Client: What is the target, and where does the binder sit?

Consultant: It is a bacterial UDP-N-acetylglucosamine kinase. The site spans helices, strands and nearby loops, with hydrophobic side chains flanked by polar and charged ones. All structures and outcomes here are model predictions, not measurements, and real binding may differ.

Client: Here is the target sequence: MGEENILKKPEIIMFAGPRGSGKTTAAKFANIIEPYINANEIKKSNFCSNIEAAQIAEDLRNKLIDEKKSFTFETMLSTERNLFQLKRAKSEGFFIQCIYVLTADPAINISRVAVRTLFGEYYVPDKKVVERYEKSLNLIPRMLNICDVCSIYDNSSIPFLIFKKRSNGYNYWENEFWNIEKIKRLVDM

And the starting 66-residue minibinder: MDDDEGFSSPEERREFRRHKGMAFLILQERFDRDNPDGPSSKEDQEQMNREATRMGRQELEEELQQ

Predicted starting complex, target first:
């Protein structure tokens, strides 16, 4: 009756992007949907390896999808594992929103990751930063086909919205780093 | 107003601006989601700007304390 009329589709909010782009900061500013699943927090809380933390995070997300419960999570989106999980969630009726944060040049990410290493975060070689940057950006078109809504922010300098997918279409906004041709190649639309 | 005041270095000012910029964009995203039929007013924009300033300062302060 009235209670049934207030039930909504379960939602997933994904904060995605290469390491050093600023996705964690974006998530801190957002009104997230609890629970918030962050493998780094799981690693700290469980005193476990990176691999174990990622497995626990994935299991929690699968459980929430099975239960049709909303959640927020954070990922580099550099492998297809998250895409397969999101496809399943979509087939289960979830509304999927993505906030994707990137930079125009992996050299920016290398610099920002290097600063975090000086403050005690674990070391990541420059070649890995570049490799994961490229893998993550290459998955954007497939991620966009799965998400119901998505915003892509350039965080090279002052953050800037360069692309948005809505239910009624797409929008593009150029800045000094991203002209329309580059944005169209990025999103393959 | 005095959004750019009180920073120890040009690098800190750049980081503040970046954090504030991200905060503002996220607040705008939330406003648009909650108000699909109408654009934000000048008053809404000013409120979001003030909140983004507070959020950006807080994020910078947390980073400097690491």

Each variant puts swaps into the template, the best binder so far. What about R18I+G21A+E29D?

Consultant: In the binder's first helix, Arg18 lies against target Arg112, Asn155 and Pro159, and Gly21 grazes Pro159. Glu29 hydrogen-bonds to target Ser151 and Tyr153 and forms a salt bridge with Lys164. The combination is predicted to weaken binding greatly, leaving no reliable pose. The shorter aspartate may fall short of those partners, but any swap could be responsible.

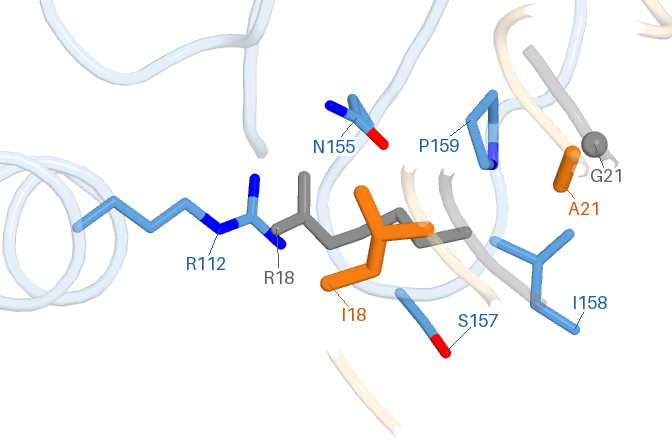
R18I and G21A near target Arg112, Asn155 and Pro159, with old side chains gray, new ones orange and target residues blue. Only one of the repeated predictions is pictured each time, with dashes for its possible hydrogen bonds; only those that persist from model to model count as bonds in the text.

Client: And R18Q alone?

Consultant: Binder Arg18 sits close to the like charge of target Arg112, which glutamine would relieve. The calculation strongly disfavors the swap, and no clear placement emerges. Perhaps arginine's long side chain contributes more through packing than it costs in repulsion.

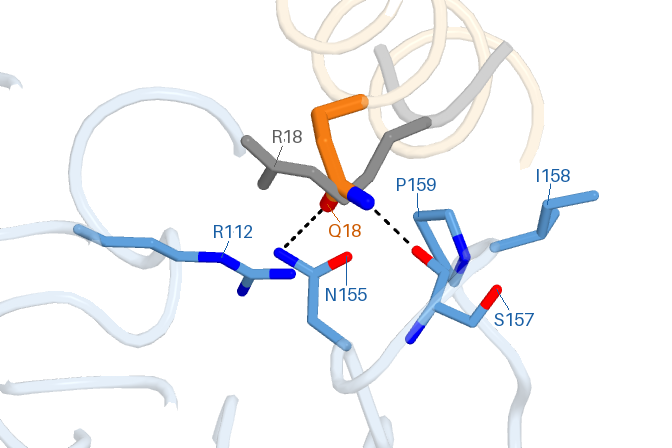
R18Q beside target Arg112, Asn155 and Pro159.

Client: What happens with M22Q+A23S+R33A?

Consultant: Binder Met22 nestles among target Ala26, Phe29, Val101, Asn155 and Pro159, and Ala23 touches Phe29. Binder Arg33 pairs with target Glu11 and hydrogen-bonds to Gln97. This variant is far less likely to bind, by the model, and has no dependable pose. Making two nonpolar contacts polar and removing a salt bridge could each hurt.

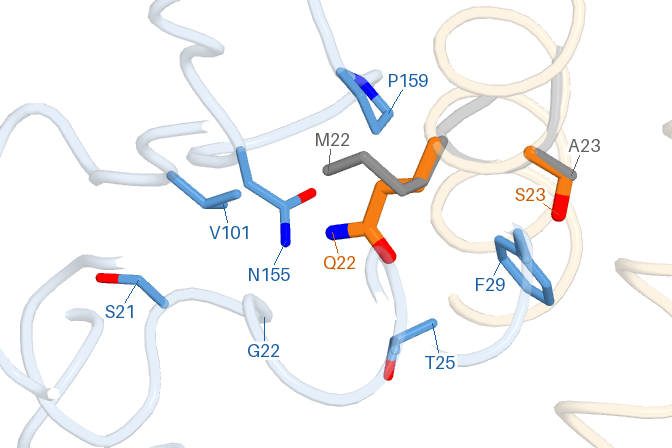
M22Q and A23S, overlaid on the template's pose, near target Phe29, Val101 and Pro159.

Client: How about R30Q?

Consultant: Binder Arg30, also in the first helix, rests against target Asn31 and hydrogen-bonds to it. The swap is predicted to strengthen binding greatly, and this variant becomes the template. Gln30 only brushes Asn31, so the contacts don't explain the gain.

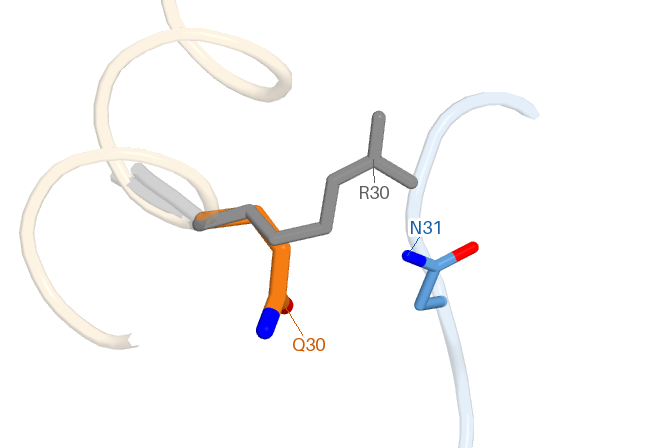
R30Q next to target Asn31.

Client: What does R18Q do with Gln30 in place?

Consultant: Binder Arg18 now touches target Ser157 as well as Arg112, Asn155 and Pro159. The swap is predicted to be very harmful, with no settled pose. Two backgrounds thus agree, suggesting that glutamine cannot replace arginine's packing against this loop.

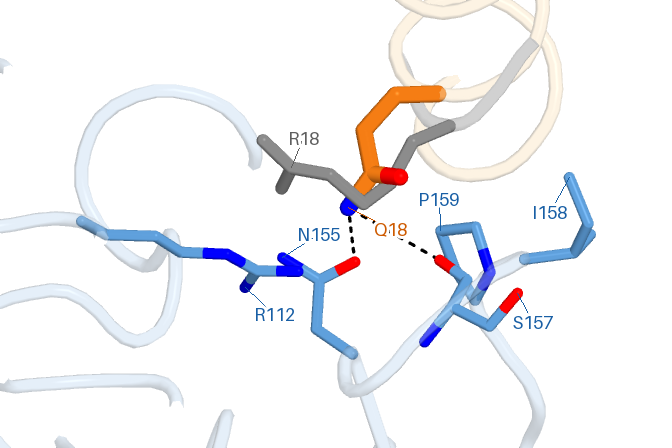
R18Q near target Arg112, Ser157 and Pro159.

Client: And A23W?

Consultant: Binder Ala23 presents just a methyl group to target Phe29. Tryptophan is heavily disfavored by the calculation, which finds no convincing complex. Aromatic rings can pack well together, but there is probably too little room here.

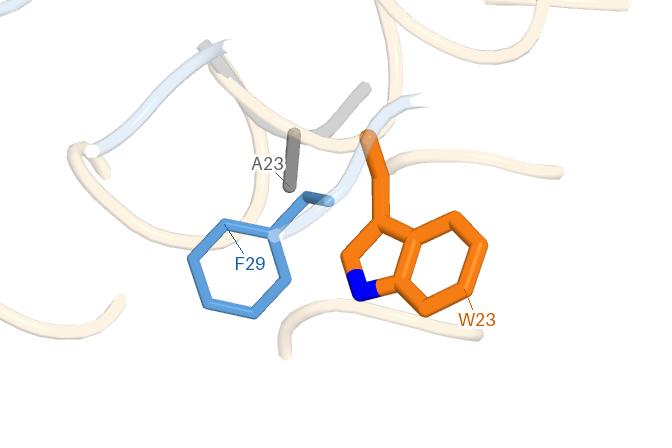
A23W beside target Phe29.

Client: What about M22N+L27Y+E59R?

Consultant: Binder Met22 fills the patch around target Phe29 and Val101, while Leu27 has no steady partner. Glu59, in the binder's second helix, touches target Thr25 and Phe29, hydrogen-bonding to Thr25 and pairing with Lys28. Together the swaps are predicted to weaken binding sharply, and the pose becomes uncertain. Asparagine may suit the patch poorly, and arginine may repel Lys28.

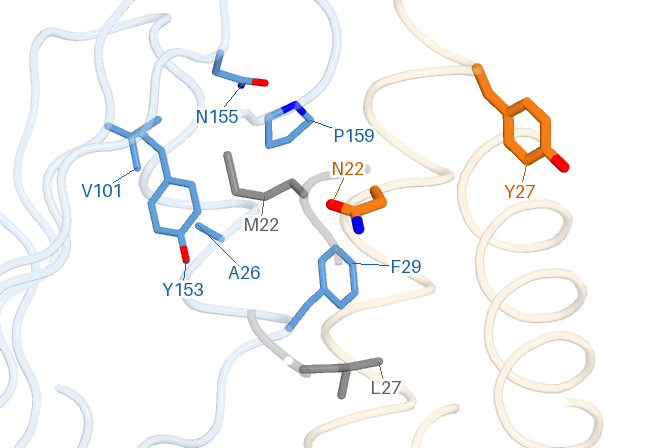
M22N and L27Y with target Ala26, Phe29 and Val101.

Client: How does R18K+L27V+E29Q fare?

Consultant: Binder Arg18 lies along the loop carrying target Pro159, Leu27 makes no lasting contact, and Glu29 hydrogen-bonds to target Ser151 and Tyr153. By the model, the variant is much less likely to bind, with no trustworthy placement. Lysine lacks arginine's flat tip and glutamine lacks glutamate's charge, so even these conservative swaps may matter, though their effects can't be separated.

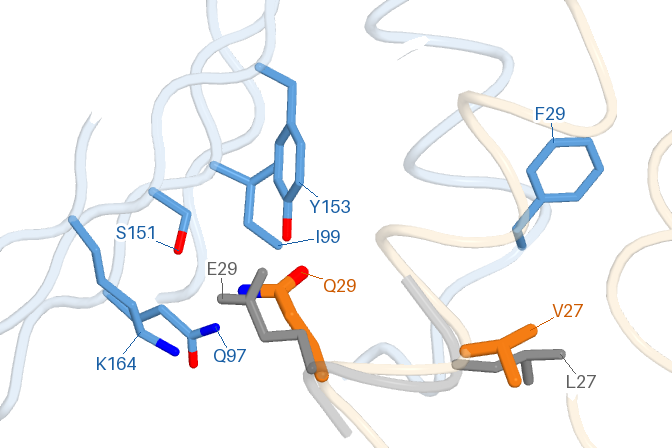
E29Q and L27V, overlaid on the template's pose, with target Ser151, Tyr153 and Lys164.

Client: And M22S+E59D?

Consultant: Binder Met22 reaches across to target Val101 and Pro159, and Glu59 reaches Thr25, Lys28 and Phe29. The calculation disfavors the pair by a wide margin and gives no firm pose. Both swaps shorten side chains, plausibly leaving a cavity and stretching a salt bridge.

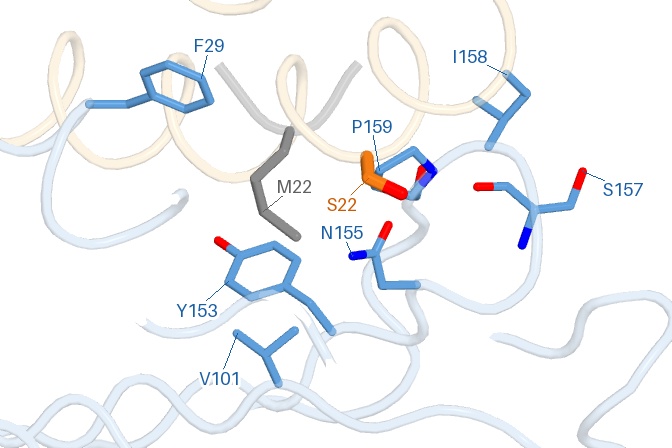
M22S, overlaid on the template's pose, among target Phe29, Val101 and Pro159.

Client: What about A23T?

Consultant: This changes the binder alanine lying against target Phe29. It is predicted to be very harmful, and the binder's placement is unresolved. As with tryptophan, crowding may be the cause; threonine's branched side chain also suits helices less well.

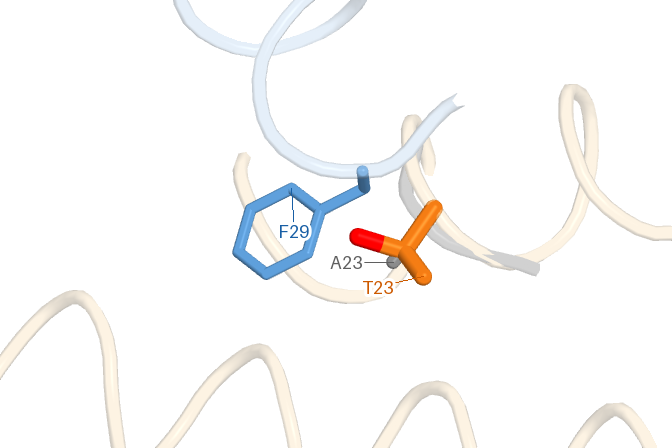
A23T next to target Phe29.

Client: And A23W+E29F+E59I?

Consultant: Binder Ala23 touches target Phe29, Glu29 bonds to Ser151 and Tyr153, and Glu59 engages Thr25, Lys28 and Phe29. The set is predicted to weaken binding severely, yielding no credible pose. A23W is already disfavored alone, so this says little about the glutamates, although their replacements cannot make the same polar bonds.

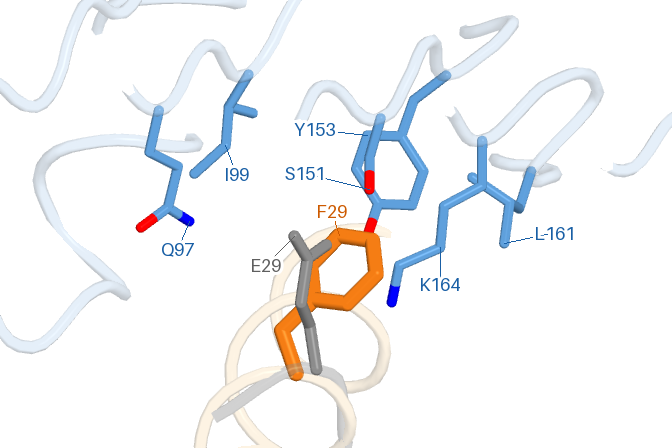
E29F, overlaid on the template's pose, near target Ser151, Tyr153 and Lys164.

Client: What does S9T+I26M+E62M do?

Consultant: Binder Ser9 is in a loop without steady target contact. Ile26, in the first helix, meets target Ala26, Phe29 and Ala30, and Glu62, in the second, pairs with target Lys28. The calculation favors this variant, making it the template. Met26 keeps those contacts and adds target Ile99 and Tyr153, while Thr9 and Met62 have no steady partners. Binder His19 now touches Phe29, Glu29 leans on Tyr153 and Arg33 regains its salt bridge to Glu11, but Glu59 loses Thr25. Methionine's longer reach at position 26 is a plausible cause, though no variant isolates it.

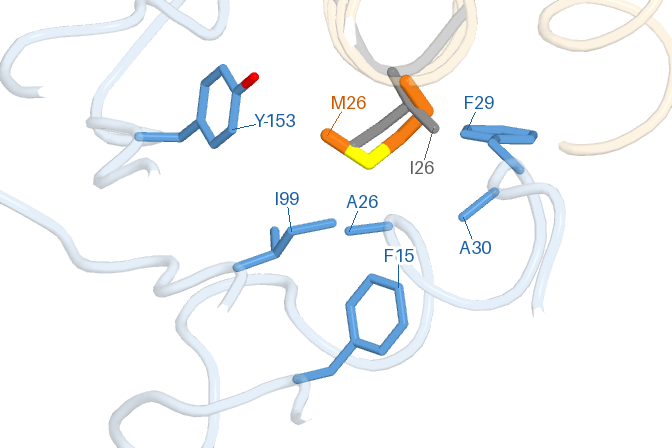
I26M among target Ala26, Phe29, Ala30, Ile99 and Tyr153.

Client: How about M55L?

Consultant: Binder Met55 touches target Phe29 from the second helix. The swap is predicted to be harmless but no real improvement, so the template keeps methionine. Leucine makes the same contact, suggesting that either hydrophobic shape serves.

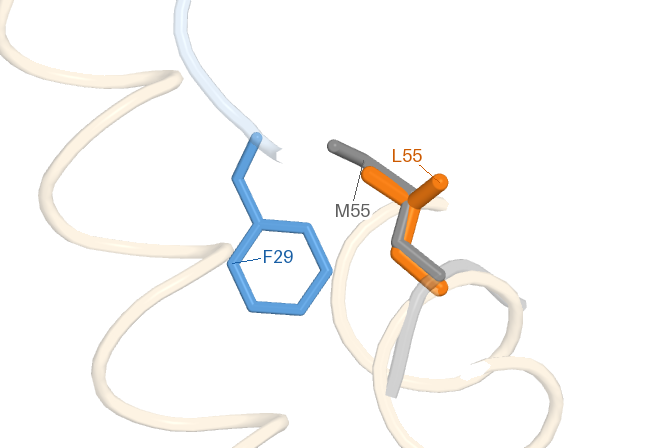
M55L beside target Phe29.

Client: And H19L+R33K?

Consultant: Binder His19 rests on target Phe29. Arg33 bonds to target Glu11 and Gln97 but sits near the like charge of Lys8. The pair is predicted to be helpful and enters the template. Leu19 still meets Phe29, Lys33 keeps both bonds without the close approach to Lys8, and binder Met22 adds target Thr25. Better nonpolar packing, less repulsion or both may account for it.

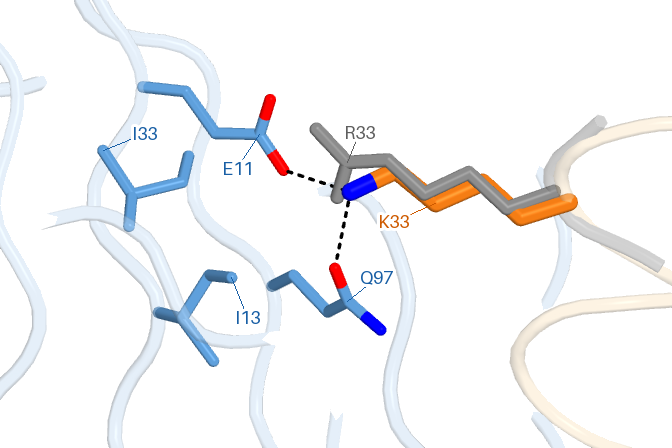
R33K near target Glu11 and Gln97.

Client: What about L19I+E29L+E59R?

Consultant: Binder Leu19 and Glu59 both touch target Phe29, and Glu59 pairs with Lys28. Binder Glu29 engages target Ser151, Tyr153 and Lys164. The model makes this variant far less likely to bind, with no well-defined pose. Losing both salt bridges and putting arginine near Lys28 may explain it, though the branched isoleucine could contribute.

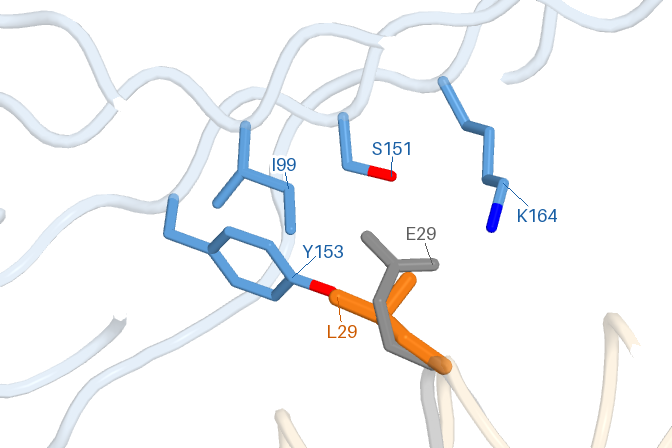
E29L, overlaid on the template's pose, near target Ser151, Tyr153 and Lys164.

Client: Which design is best overall?

Consultant: The one carrying S9T+H19L+I26M+R30Q+R33K+E62M. It has a confidently modelled interface and is predicted to bind far better than the start.

Its sequence is: MDDDEGFSTPEERREFRRLKGMAFLMLQEQFDKDNPDGPSSKEDQEQMNREATRMGRQELEMELQQ

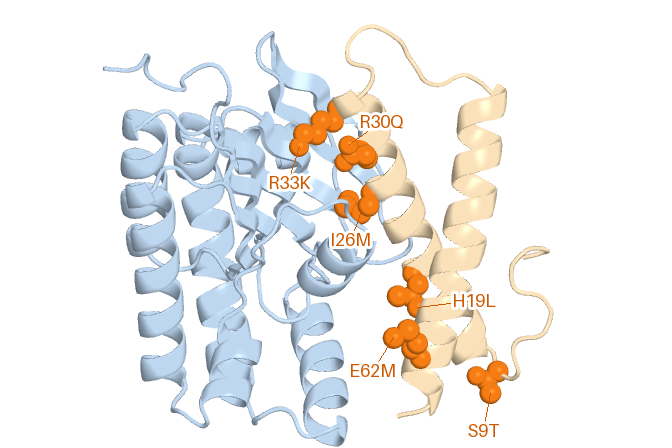
The final complex, with the target pale blue, the binder pale orange and side chains that differ from the start as orange spheres.

Client: So what does this target want from a binder?

Consultant: The predictions favor nonpolar cover for target Phe29 and its neighbors: binder Leu19, Met22, a small Ala23, a long Met26, and methionine or leucine at 55. Binder Leu25, never varied, adds contact with target Tyr153, Pro159 and Phe160.

Around that core, they favor binder Arg18 despite the nearby target Arg112, and glutamine over arginine at 30. Charges pair binder Glu29 with target Lys164, Lys33 with Glu11, and Glu59 with Lys28.

The clearest things to avoid, by the model, are glutamine at binder position 18 and tryptophan or threonine at 23. Polar residues at 22 and replacements for Glu29 or Glu59 also look risky, although that evidence comes only from combined swaps.